Nanobody design against an Enterococcus DeoR/GlpR regulator

The target is a DeoR/GlpR transcriptional regulator from Enterococcus, possibly just one domain of it.

Target sequence: MALGLAGFSVDKVILGTTSFDKNYGHSTPNYETAEMKKSLINISRIKIVLCESSKINQRSFKQFAAPDECDYLITDSHITQEQKAELDGLRVNLLIA

Starting nanobody (VHH) binder: EVQLVESGGGLVQPGGSLRLSCAASGSTSGIDIMAWYRQAPGKGRELVAGIDRSGKTEYADSVKGRFTISRDNAKNTLYLQMNSLRPEDTAVYYCAFIELDGILLLDYIYWGQGTLVTVSS

Structure prediction before any mutation:
């Protein structure tokens, strides 16, 4: 049985990403991973993405979330001023861990 | 744990060809996707081609029909054959080996240092 998530609702989801681009959003190289992450995002009230700073300003093949679709983006202390500027104007709460 | 070294970049005229190589050392048993990304000056890094464990390949629309990704599992080497090169293919090309963690849904990427491809007359 495939994940039967359509009938469920969860409070929070925490996901990783392969790539984030301010215009394309979050993406991953393959379709199956993208569809799974989309499904989890769609059933979750609060959407949190863990995105290492090295993955910002990067695009892979399959979008799983639009740039403003997730509530929080959690990154590391190596994020640059230019990378922070990539996130300016988006309705995403940036947290630096 | 995994170290990647690219080679094969250089200067080539429009319409020309290059073959990039990426030699891996260390354990690759956890790698789900082997891929080539590229970064043009002033642009973000973009995925160009990928190959998964089963040998299934996928390409960016901008390179379909011109680029071919392949691998030699015995040598842990990834290749990118680039034909009919255009000025817009000018970029630093990066080899990437990607682990997709299905339990924690985290993605781990091992990067090479990059090899420059310049397409110019």

Numbering runs sequentially along each chain, not by an antibody scheme. The target site includes strand residues Leu15, Gly16, Thr18 and Phe61, a helical face carrying Thr33, Met36, Lys37 and Leu40, and loops around Pro29 and Gln58. All structures and binding effects here come from computation, not measurement. Each mutant is built on, and compared with, the best design so far, called the baseline.

1. Is it worth putting aspartate in place of Tyr59 and alanine in place of Leu100 in the binder? Prediction: Probably not; binding is expected to fall sharply. Tyr59 in CDR2 only grazes target Phe61, while Leu100 in CDR3 grazes target Thr18, Thr28, Asn30 and Thr33. The mutant cannot be placed reliably, and these light contacts do not explain so large a loss.

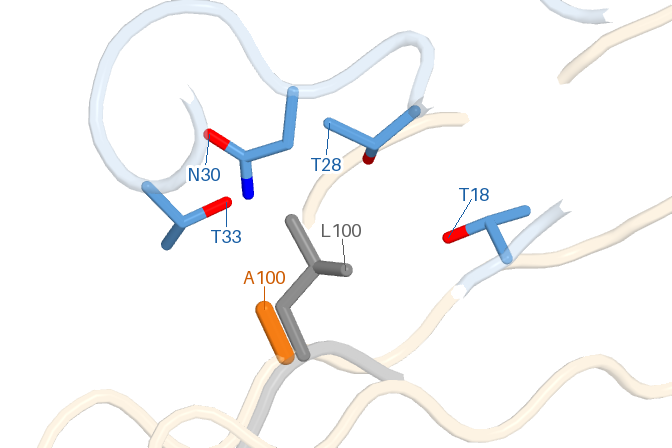
Alanine (orange) in place of binder Leu100 (gray), with target Thr18, Thr28, Asn30 and Thr33 (blue). The close-ups each come from a single predicted structure, whose polar contacts are dashed; some don't hold up in repeat predictions, and the text doesn't count them.

2. Does valine in place of Ile109 make the association less stable? Prediction: No, stability is about the same. This CDR3 isoleucine rests against target Thr18 and Lys55. Valine, one carbon smaller, hardly reaches them, suggesting that this packing contributes little. Isoleucine stays.

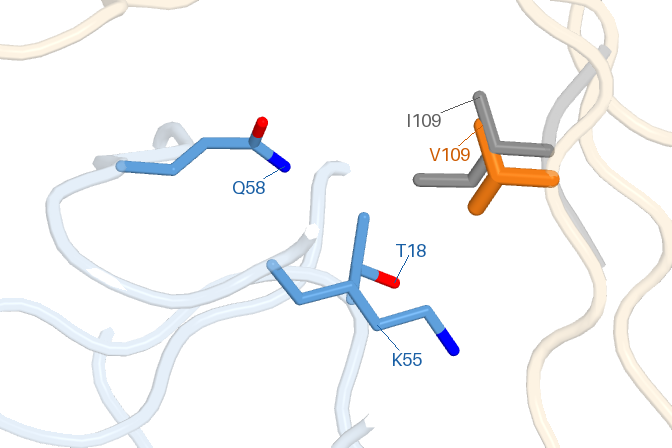
Valine in place of binder Ile109, with target Thr18, Lys55 and Gln58.

3. Say we engineer lysine in place of Met34: gain, loss or no real change in binding? Prediction: Gain. Neither residue at this CDR1 position touches the target consistently, so the contacts offer no explanation. Lys34 joins the baseline.

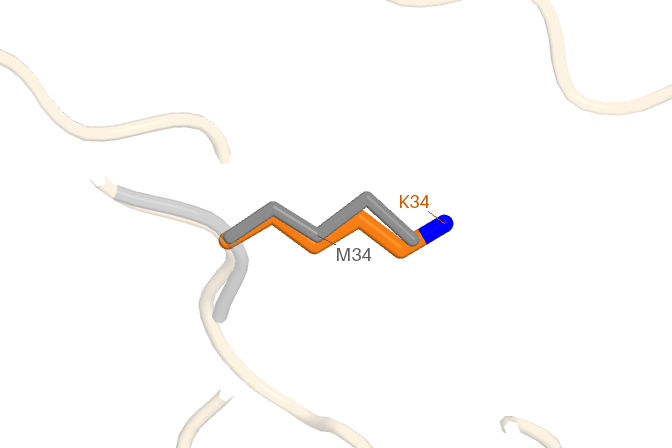
Lysine in place of binder Met34, with no target residue near enough to draw.

4. Is binding gained or reduced with histidine in place of Leu100 and aspartate in place of Leu105? Prediction: Greatly reduced. Leu105 in CDR3 lies against target Leu15 and Met36, and its backbone hydrogen-bonds to target Gly16 and Lys37. Aspartate merely brushes Gly16, histidine skims target Thr33, and salt bridges to target Lys37 and Lys62 disappear. A charge probably suits the hydrophobic patch poorly, though neither substitution is tested alone.

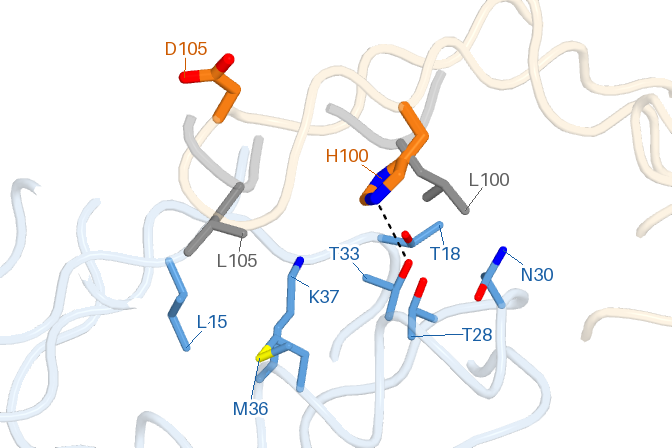
Aspartate and histidine in place of binder Leu105 and Leu100, with target Leu15, Thr33, Met36 and Lys37.

5. Are serine in place of Gly30 and serine in place of Leu100 worthwhile? Prediction: Not for binding; no change is expected. Binder position 30, in CDR1, makes no lasting contact either way, and Ser100 keeps only a light touch on target Thr33. Leucine's glancing contacts seem dispensable, although new packing of binder Ile98 on target Pro29 may compensate. The baseline stands.

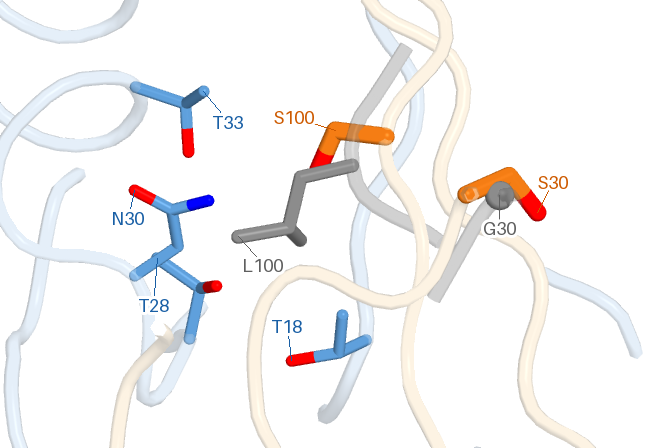
Serines in place of binder Leu100 and Gly30, with target Thr18, Thr28, Asn30 and Thr33.

6. With Lys34 present, does valine in place of Ile109 destabilize the association? Prediction: No, stability is about the same. Contact with target Thr18 and Lys55 loosens again, while binder Asp107 gains packing against Thr18. Valine is not adopted.

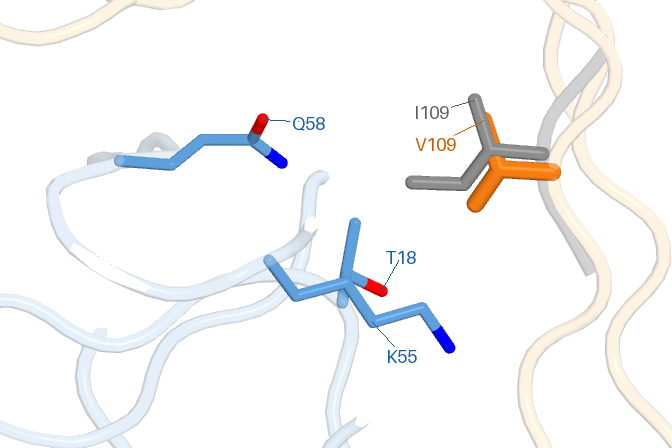
Valine in place of binder Ile109, beside target Thr18, Lys55 and Gln58.

7. Suppose we put aspartate in place of Glu58 and proline in place of Ile103: gain, loss or no real change? Prediction: Gain. In CDR2, the shorter aspartate still leans on target Phe61 but gives up the salt bridge to target Lys62. Neither residue at binder position 103 makes steady contact. Proline might stiffen CDR3 helpfully, but the contacts do not explain the gain. Both substitutions enter the baseline.

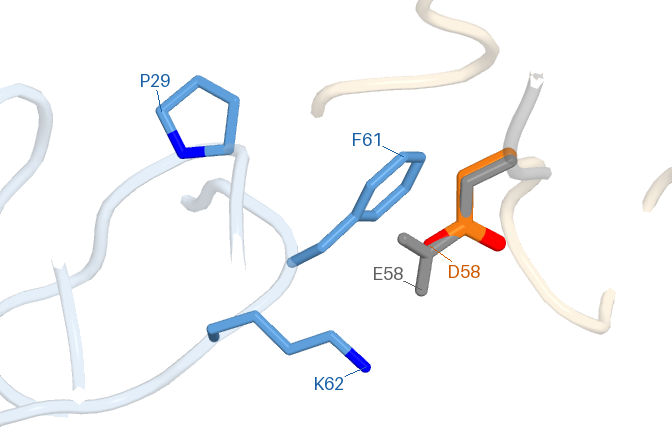
Aspartate in place of binder Glu58, with target Pro29, Phe61 and Lys62.

8. Is binding gained or reduced with methionine in place of Lys34 and valine in place of Ile109? Prediction: Neither; it is essentially unchanged. Methionine, like lysine, has no regular target partner, and valine again draws back from target Thr18 and Lys55. Lysine's earlier advantage is not evident in this combination, but the baseline keeps Lys34 and Ile109.

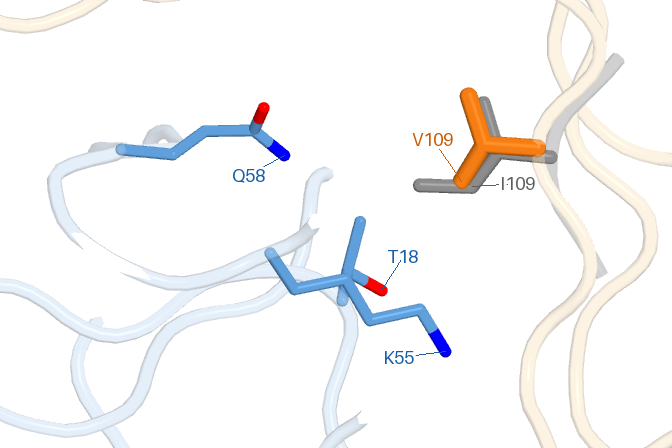
Valine in place of binder Ile109, near target Thr18, Lys55 and Gln58.

9. Is it worth trying phenylalanine in place of Leu100 and leucine in place of Gly102? Prediction: Probably, yes; a gain in binding is expected. The aromatic ring settles against target Pro29 and Thr33, which Leu100 only skims. Leu102 reaches target Met36, where glycine has no side chain to offer, and binder Leu105 adds contact with target Leu40. Fuller nonpolar packing by CDR3 plausibly helps, and both substitutions carry forward.

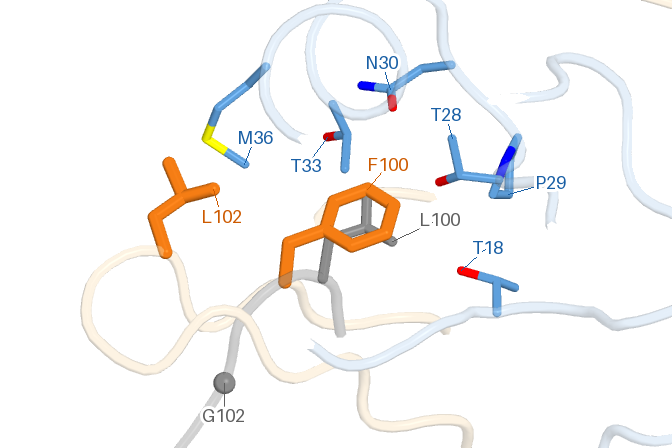
Phenylalanine and leucine in place of binder Leu100 and Gly102, with target Pro29, Thr33 and Met36.

10. Do alanine in place of Phe100 and aspartate in place of Leu105 make the association less stable? Prediction: Yes, far less stable. Alanine loses the ring's contacts with target Pro29 and Thr33. Aspartate loses target Leu15, Met36 and Leu40, along with the backbone bond to Gly16. Binder Leu102 also leaves Met36. Stripping nonpolar contact from both patches is the likely cause.

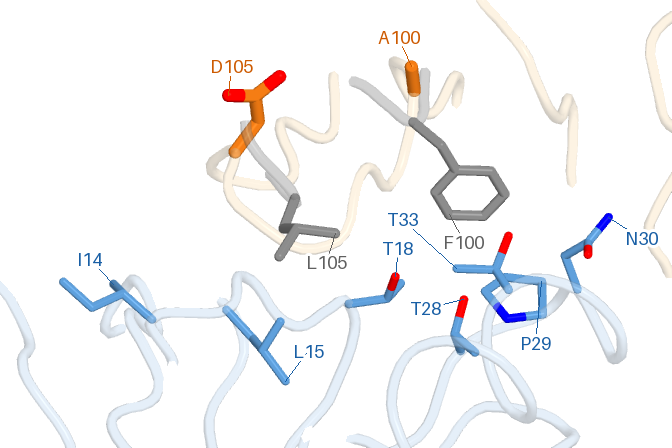
Aspartate and alanine in place of binder Leu105 and Phe100, with target Leu15, Pro29 and Thr33.

11. Say we engineer arginine in place of Phe100 and phenylalanine in place of Leu105: gain, loss or no real change? Prediction: A large loss. Arginine trades ring packing for a hydrogen bond to target Thr33. Phe105 still covers target Leu15, Met36 and Leu40 but lacks the backbone bond to Gly16, and binder Leu102 comes off Met36. The bulkier ring may shift the loop, though arginine could equally be responsible.

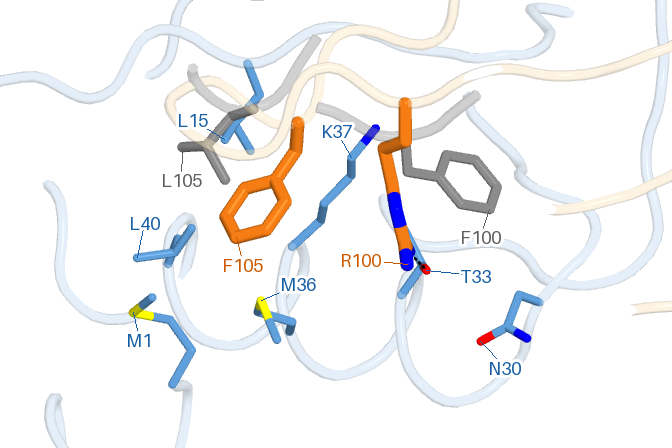
Phenylalanine and arginine in place of binder Leu105 and Phe100, with target Leu15, Thr33, Met36 and Leu40.

12. Is binding gained or reduced with serine in place of Asp107? Prediction: Greatly reduced. This CDR3 aspartate forms a salt bridge with target Lys37, sits against target Thr17, and hydrogen-bonds to both side chain and backbone of target Thr18. Serine keeps bonds to the Thr18 side chain and target Lys55, but loses the salt bridge, the Thr17 contact and the bond to Thr18's backbone. This lone substitution points to the carboxylate as an anchor that a neutral hydroxyl cannot replace.

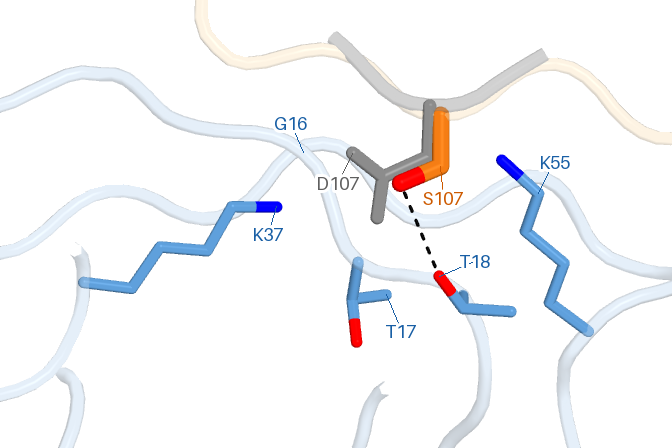
Serine in place of binder Asp107, with target Thr17, Thr18, Lys37 and Lys55.

13. Are leucine in place of Ile33 and lysine in place of Tyr59 worthwhile? Prediction: Probably not; binding is expected to fall. Leucine preserves the CDR1 contact with target Pro29, and lysine, like tyrosine, only brushes target Phe61. However, binder Phe100 loses target Thr33, and binder Leu105 exchanges target Leu40 for Lys37, so the harm may be indirect.

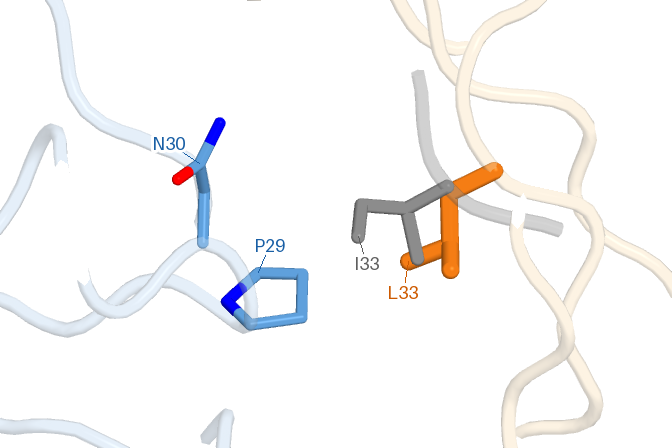
Leucine in place of binder Ile33, with target Pro29 and Asn30.

14. Do serine in place of Asp58 and tryptophan in place of Asp107 destabilize the association? Prediction: Yes, severely. In the baseline, Asp58 meets target Phe61, and Asp107 engages target Thr18, Lys37 and Lys55. No dependable bound arrangement emerges for the mutant. A large, uncharged ring probably fits that polar cluster badly, although Ser58 may contribute.

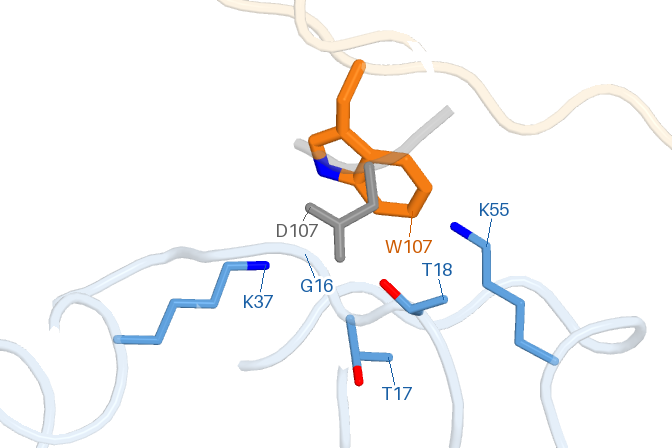
Tryptophan in place of binder Asp107, laid onto the baseline pose, with target Thr18, Lys37 and Lys55.

15. Suppose we put threonine in place of Leu102: gain, loss or no real change? Prediction: No real change. The smaller, more polar threonine lets go of target Met36, implying that this contact is optional. Leucine stays.

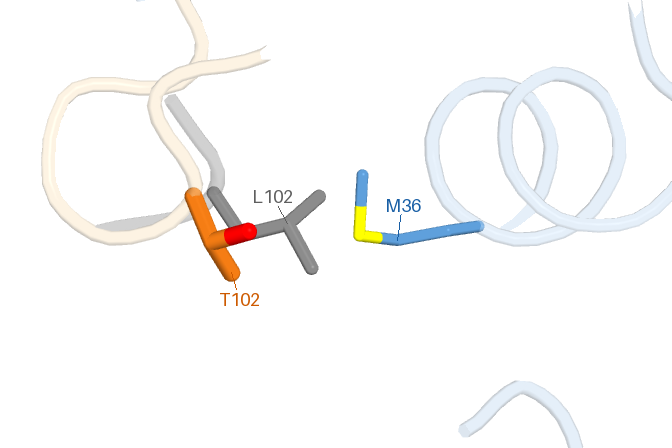
Threonine in place of binder Leu102, with target Met36.

16. Is binding gained or reduced with lysine in place of Leu102? Prediction: Neither; it is about the same. Lysine also forfeits target Met36, and the baseline stands. This tolerance hints that Phe100 matters more in mutant 9, although simply replacing the flexible glycine could also help.

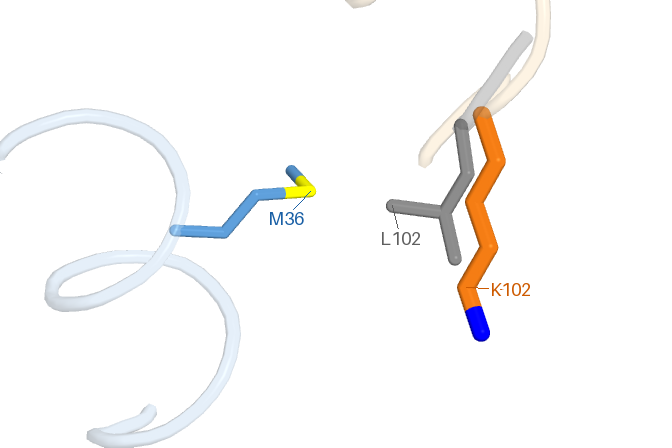
Lysine in place of binder Leu102, with target Met36.

17. Is it worth putting glutamate in place of Asp58 and tyrosine in place of Phe100? Prediction: Not for binding; no change is expected. Glutamate restores the salt bridge to target Lys62. Tyrosine keeps target Thr33, shifts its packing from Pro29 to Asn30, and hydrogen-bonds to target Thr28 and the Asn30 backbone. These polar bonds may only repay the cost of shedding water. Neither substitution is kept.

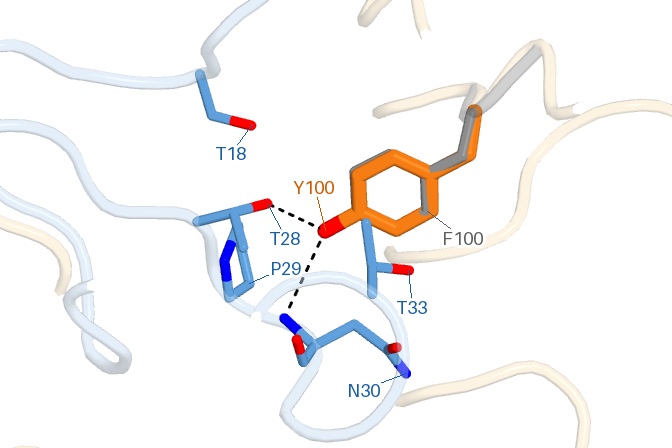
Tyrosine in place of binder Phe100, with target Thr28, Pro29, Asn30 and Thr33.

The best design overall is mutant 9, carrying Lys34, Asp58, Phe100, Leu102 and Pro103. Its interface is modelled with confidence, and it is predicted to bind far better than the starting nanobody.

Final sequence: EVQLVESGGGLVQPGGSLRLSCAASGSTSGIDIKAWYRQAPGKGRELVAGIDRSGKTDYADSVKGRFTISRDNAKNTLYLQMNSLRPEDTAVYYCAFIEFDLPLLLDYIYWGQGTLVTVSS

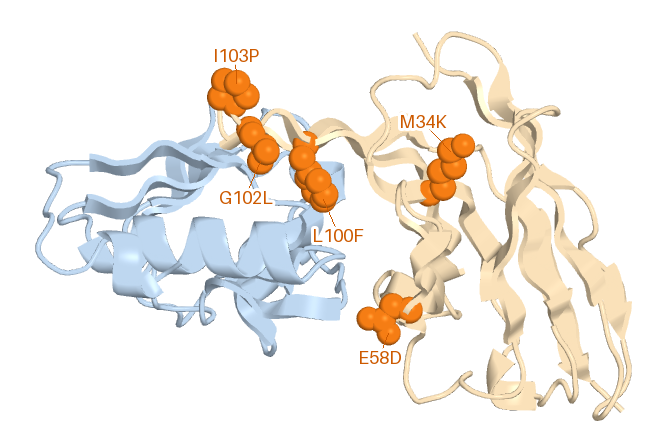
The whole final complex, with the target pale blue, the binder pale orange and side chains that differ from the start as orange spheres.

Against this target, the predictions favor a CDR3 with aspartate at 107 for target Thr18 and Lys37, leucine at 105 for the hydrophobic patch and backbone pairing with target Gly16, and phenylalanine or tyrosine at 100 against target Thr33. Binder Ile33 covers target Pro29, and an acidic residue at 58 meets target Phe61. Framework Tyr37, Arg45, Leu47 and Trp111 hold the target stretch from Asn57 to Phe61, though no mutant tests them. Binder position 102 tolerates threonine or lysine, and 109 tolerates valine.

The predictions argue most directly against removing the carboxylate of binder Asp107. On the evidence of paired substitutions only, they also disfavor aspartate or phenylalanine at 105 and a charged residue in place of Tyr59.